A methionine on a strand of L-2-amino-thiazoline-4-carboxylic acid hydrolase offers a binder two kinds of contact: a nonpolar side chain to lean against and a backbone to hydrogen-bond with. Around it, the strands and helices of this target form a site that mixes nonpolar patches with acidic residues. Everything said here about structure and binding is computed rather than measured.

The target sequence is: MKDLPILERRRIEAMILKHVFDVIVERAGREEAEAVIGETCSRSAIEQGKTLAADLDHAPTLEDFAAIMPNWTREDALQIEPIEMSAEKMDFNVTRCRYAEMYREMGLGDIGHLLSCNRDGDFCIGYNPEIEMTRTQTIMKGARHCDFRYRMKKG

The starting design, an 81-residue minibinder, is: GRKIRISLRKLRRIIRKLKRMAKAGGSDAKSIAALKFMLEQYYKQAVRKKGPEATDETEVEFDLDVYSEKSAALILKLANQ

The binder lays its second helix across the site, while a loop meets that methionine, the target's M85. Each mutant is made from the best design so far, called the template, and compared with it. All mutations are in the binder.

## F37R/V66I

The binder's F37, in helix 2, rests against the target's M69, P70 and T73. Its loop residue V66 touches target E84 and forms a backbone hydrogen bond with target M85. Swap in F37R/V66I and the design ends up a far weaker binder in the prediction. No reliable pose emerges. A charged arginine probably suits the largely nonpolar patch poorly, although the effects of the two mutations cannot be separated.

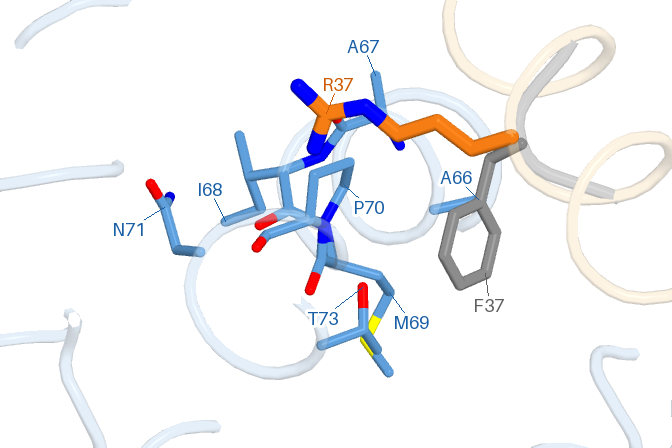
F37R is overlaid on the template's pose near target M69, P70 and T73, with the old side chain gray, the new one orange and target residues blue. Here and below, any dashes link polar atoms that lie close in one sampled model; only those that persist from model to model count as bonds in the text.

## Q45K

Farther along helix 2, Q45 lies against the target's E81 and hydrogen-bonds to it. In terms of predicted binding, Q45K is a step backward from the template. The mutant cannot be placed with confidence. Lysine beside glutamate looks attractive on paper, but the reach and geometry of the glutamine amide may matter more than opposite charges.

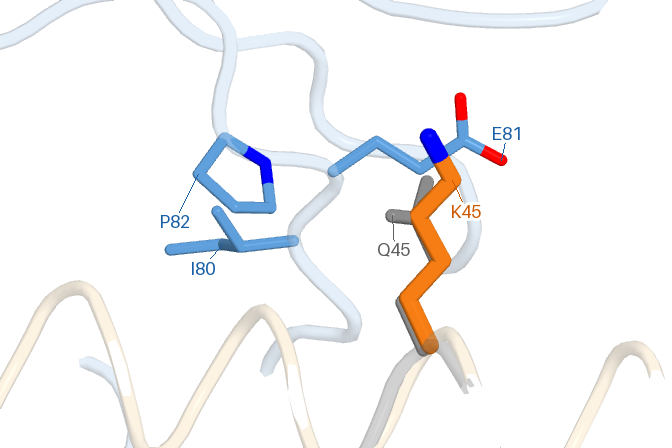
Q45K is shown with target I80, E81 and P82.

## Q41L

The binder's Q41 sits one helical turn earlier, against I80 and P82 on a target strand. Bearing the Q41L substitution, the binder is predicted to bind the target less strongly. Its position on the target becomes uncertain. Leucine matches these neighbours in being nonpolar, so the trouble may lie in its branched shape.

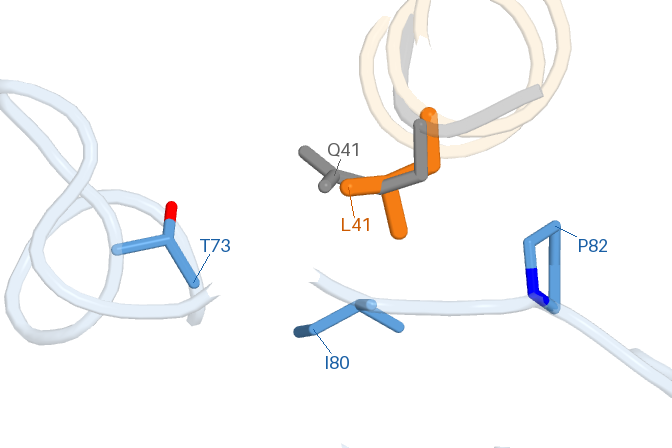
Q41L is shown with target T73, I80 and P82.

## S31R/Q41A

In helix 2, S31 only grazes the target's E63, while Q41 contacts target I80 and P82. Swap in S31R/Q41A and the result is a stronger predicted binder. R31 settles against E63, A41 keeps both strand contacts, and the binder's A33 now meets target A67. Arginine may suit the acidic surroundings, and alanine may let the helix sit closer, but neither can be credited alone. Both are carried forward in the new template.

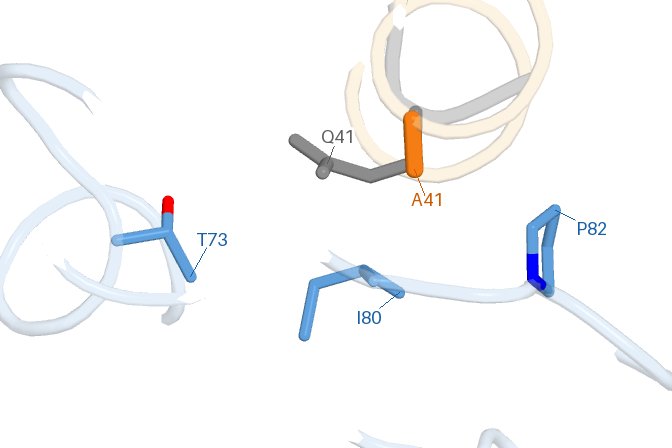
Q41A is shown with target T73, I80 and P82.

## V66Y

The loop residue V66 leans on the target's E84 and pairs its backbone with that of target M85. In terms of computed binding, V66Y is neither a clear gain nor a clear loss relative to the template. Tyrosine preserves both interactions. A bond between backbones needs no particular side chain, which may explain the tolerance. The template keeps valine.

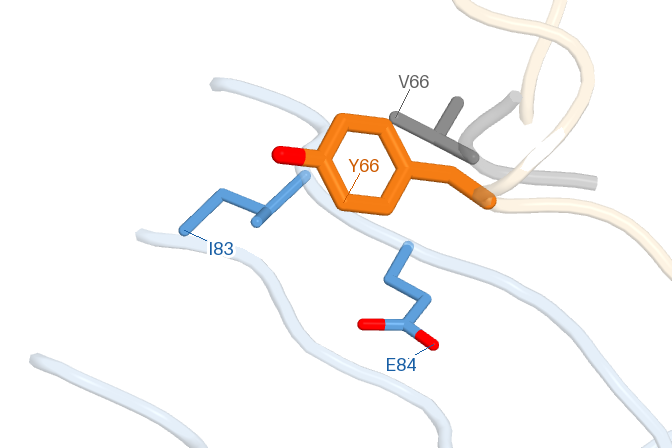
V66Y is shown with target I83 and E84.

## A34F

In the template, the small A34 of helix 2 touches the target's E63 and M85. Bearing the A34F substitution, the binder is expected to bind much less strongly. It adopts a different pose, with F34 against target P82, E84, M85, M90 and F92. The ring probably cannot fit where the methyl group sits, so its new contacts come at the expense of the original arrangement.

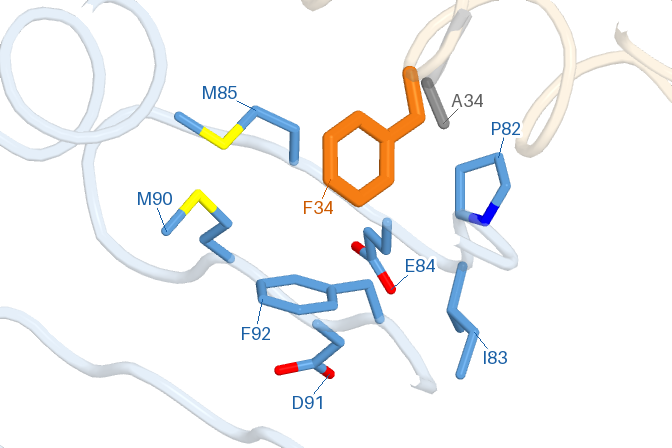
A34F is shown with the two binders superposed, near target P82, E84, M85, M90 and F92.

## A34R/R48Q

The binder's A34 contacts target E63 and M85. Its R48, later in the same helix, lies along target Q79 and hydrogen-bonds to both that residue and the backbone of target I80. In terms of predicted binding, A34R/R48Q is a large step backward from the template. No dependable pose is found. Arginine may crowd position 34, the shorter glutamine may fall short of the strand, or both.

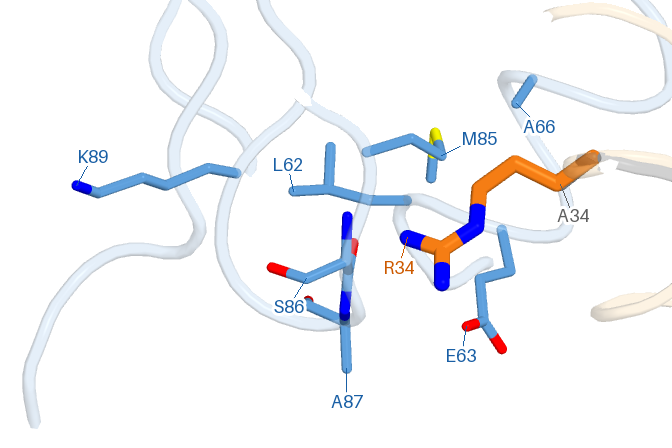
A34R is overlaid on the template's pose near target E63, A66 and M85.

## K30Q/A41L

In helix 2, K30 forms a salt bridge with the target's D64, and A41 touches target I80 and P82. Swap in K30Q/A41L and the design ends up a much weaker binder by prediction, with no well-defined placement. Glutamine cannot make the salt bridge, but the cost of that is not isolated here. Leucine at 41 is unfavourable on its own in Q41L, which makes it a plausible contributor.

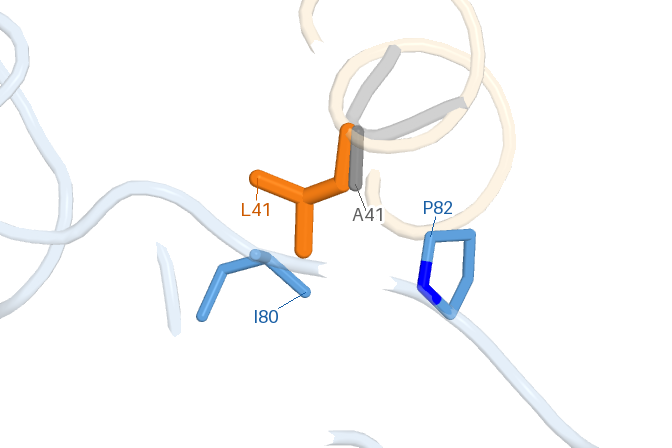
A41L is overlaid on the template's pose near target I80 and P82.

## Q45R

The binder's Q45 contacts the target's E81 and shares a hydrogen bond with it. Bearing the Q45R substitution, the binder is modelled as binding far less strongly. R45 finds no lasting partner, the pose shifts, and the salt bridge from binder K30 to target D64 disappears. Together with Q45K, this suggests that a long, positive side chain cannot reproduce the fit of glutamine, even with an acid nearby.

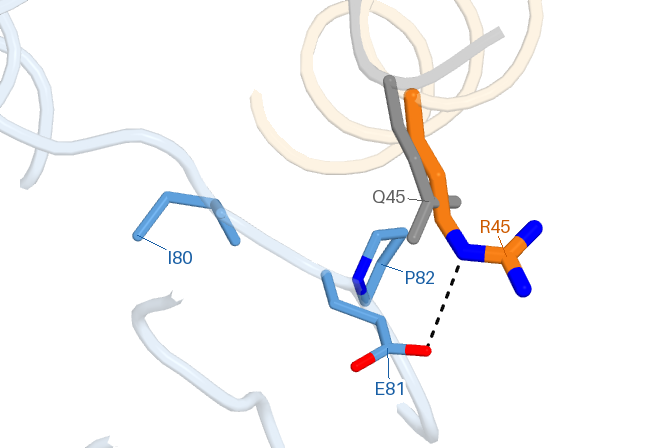
Q45R is shown with target I80, E81 and P82.

## F37E

The ring of the binder's F37 covers M69 and P70 in a helical part of the target. In terms of computed binding, F37E is a major step backward from the template. The prediction settles on no trustworthy pose. Pressing a carboxylate against nonpolar groups would strip away its water without supplying a partner, a likely penalty that also fits the mutant containing F37R.

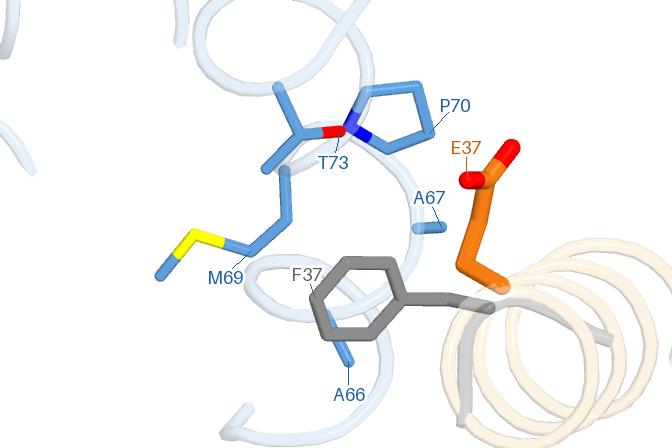
F37E is overlaid on the template's pose near target M69, P70 and T73.

## R48V

The binder's R48 reaches from helix 2 to hydrogen-bond with the target's Q79 and the backbone of target I80. Swap in R48V and the design ends up a far weaker predicted binder. Valine merely brushes Q79, and its side chain can form neither bond. A salt bridge appears between binder K44 and target D76, but it apparently cannot make up for the reach and hydrogen bonding of arginine.

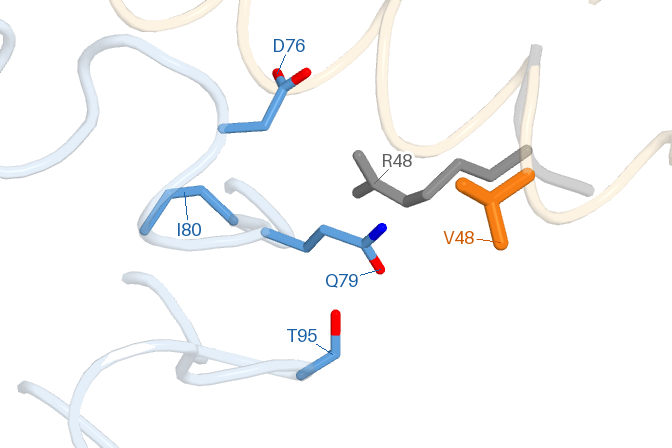
R48V is shown with target D76, Q79, I80 and T95.

## V66R

In the binder's loop, V66 touches target E84 and holds target M85 through a backbone hydrogen bond. Bearing the V66R substitution, the binder is predicted to bind the target more strongly. R66 retains the backbone bond but no longer rests on E84, so the contacts do not explain the gain. A general attraction to the acidic surface is one possibility. This mutant becomes the template.

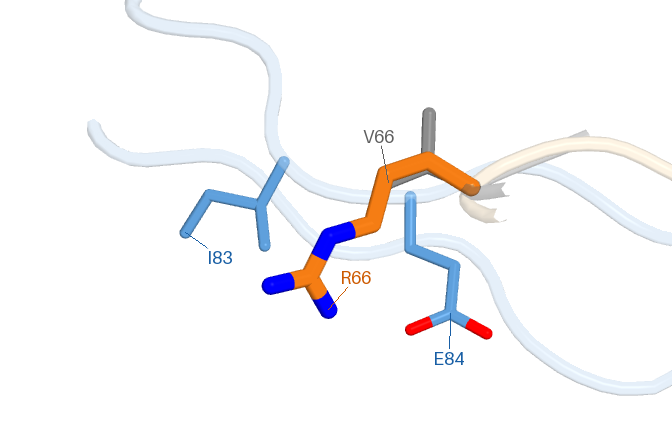
V66R is shown with target I83 and E84.

## K30S

In this template, K30 of helix 2 lacks its earlier salt bridge and only skims the target's L56, E63 and D64. In terms of predicted binding, K30S is an improvement over the template. Serine tucks against E63 and D64 and hydrogen-bonds to the latter. A short, well-placed hydroxyl probably serves better than a flexible lysine that is hardly engaged. S30 is carried forward.

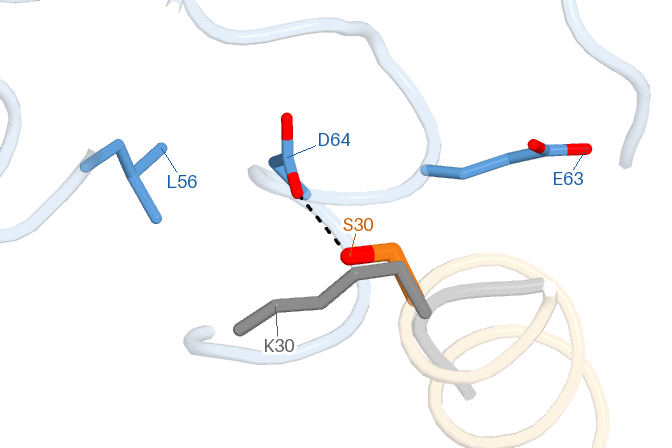
K30S is shown with target L56, E63 and D64.

## F37L

The binder's F37 still lies over the target's M69 and P70. Swap in F37L and the design is computed to be a much weaker binder. Leucine touches the same residues, but binder S30 loses contact with target E63, and binder M38 with target E84. Being nonpolar seems insufficient here: the broad ring may also determine how the rest of the helix is seated.

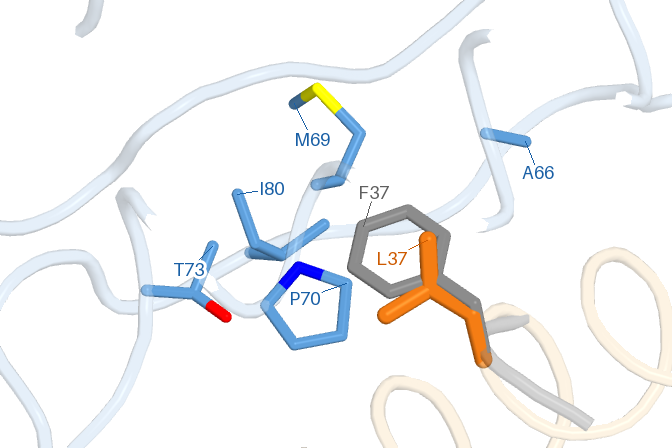
F37L is shown with target M69, P70 and T73.

## A34I/Q45M

In helix 2, A34 meets the target's E63 and M85, while Q45 now rests on target E81 without the hydrogen bond. Bearing the A34I/Q45M substitutions, the binder is expected to bind far less strongly. No convincing pose results. Crowding by isoleucine would agree with the other enlargements at 34, although replacing the polar amide at 45 may also contribute.

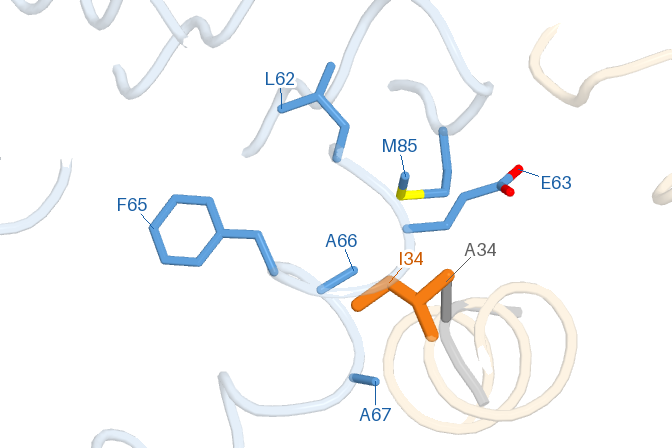
A34I is overlaid on the template's pose near target E63, A66 and M85.

## A33I/Y67M

The binder's A33, in helix 2, touches target A67, and its loop residue Y67 leans on target M85. In terms of modelled binding, A33I/Y67M is about level with the template. I33 keeps its contact, whereas M67 only grazes target M85 and S86. Binder A34 gains target A66, binder F37 regains target T73, and binder R66 forms a salt bridge with target E84. However, binder S30 and A34 both lose target E63, and A34 also loses M85. These changes may cancel, and neither mutation is kept.

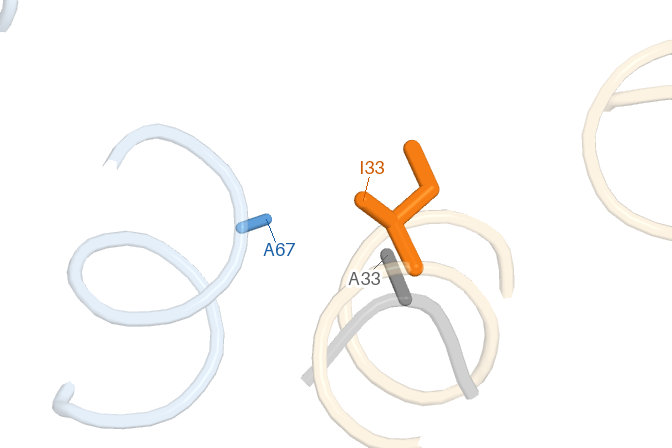
A33I is shown with target A67.

## R31E/M38F

In helix 2, R31 lies against the target's E63, and M38 spans target P82, E84 and M85. Swap in R31E/M38F and the design ends up a far weaker binder in the prediction. It takes a different pose, with F38 on target M69, P70 and T73, and E31 close to the like charge of target D76. Repulsion from E63 or a rigid ring in place of flexible methionine could each upset the original pose, and their shares are unknown.

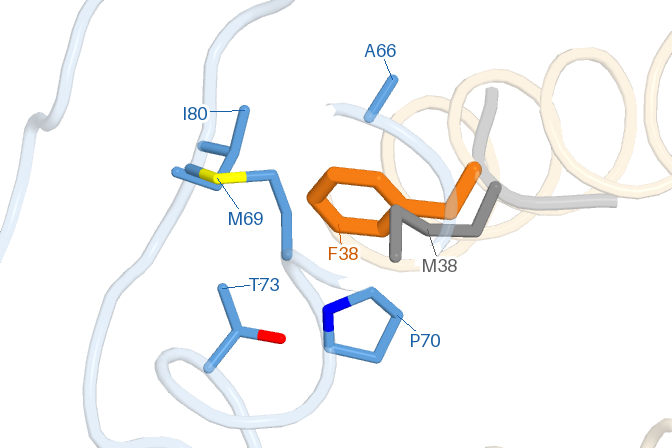
M38F is shown with the two binders superposed, near target M69, P70 and T73.

## What the target wants

The best design overall carries K30S/S31R/Q41A/V66R. It is predicted to bind far more strongly than the starting design, and its interface is modelled with confidence.

Its sequence is: GRKIRISLRKLRRIIRKLKRMAKAGGSDASRIAALKFMLEAYYKQAVRKKGPEATDETEVEFDLDRYSEKSAALILKLANQ

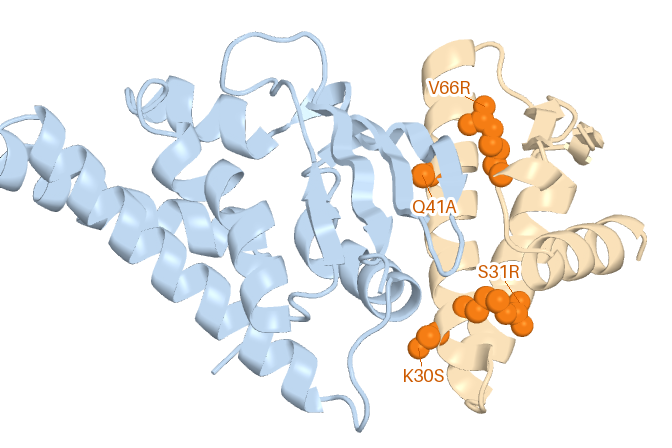
The whole final complex is shown with the target pale blue, the binder pale orange and the side chains that differ from the start as orange spheres.

The predictions favor a helix with a closely fitted nonpolar centre. The binder's position 37 calls for phenylalanine over target M69 and P70, where neither leucine nor a charged residue substitutes. Alanine suits position 34, against target E63 and M85, and position 41, against target I80 and P82, although the gain with A41 is seen only together with R31. Binder M38 and Y42 add packing around target P82.

At the ends of this patch, the predictions favor polar side chains of the appropriate length. Serine at 30 hydrogen-bonds to target D64, arginine at 31 meets target E63, glutamine at 45 rests on target E81, and arginine at 48 reaches target Q79 and the I80 backbone. In the loop, position 66 keeps its backbone bond to target M85 with valine, tyrosine or arginine, and arginine fares best.

The predictions argue against bulk at 34, leucine at 41, lysine or arginine at 45, a shortened side chain at 48, and the combination of an acid at 31 with a ring at 38. Although the site is acidic, positive charge appears to help only where the side chain also fits.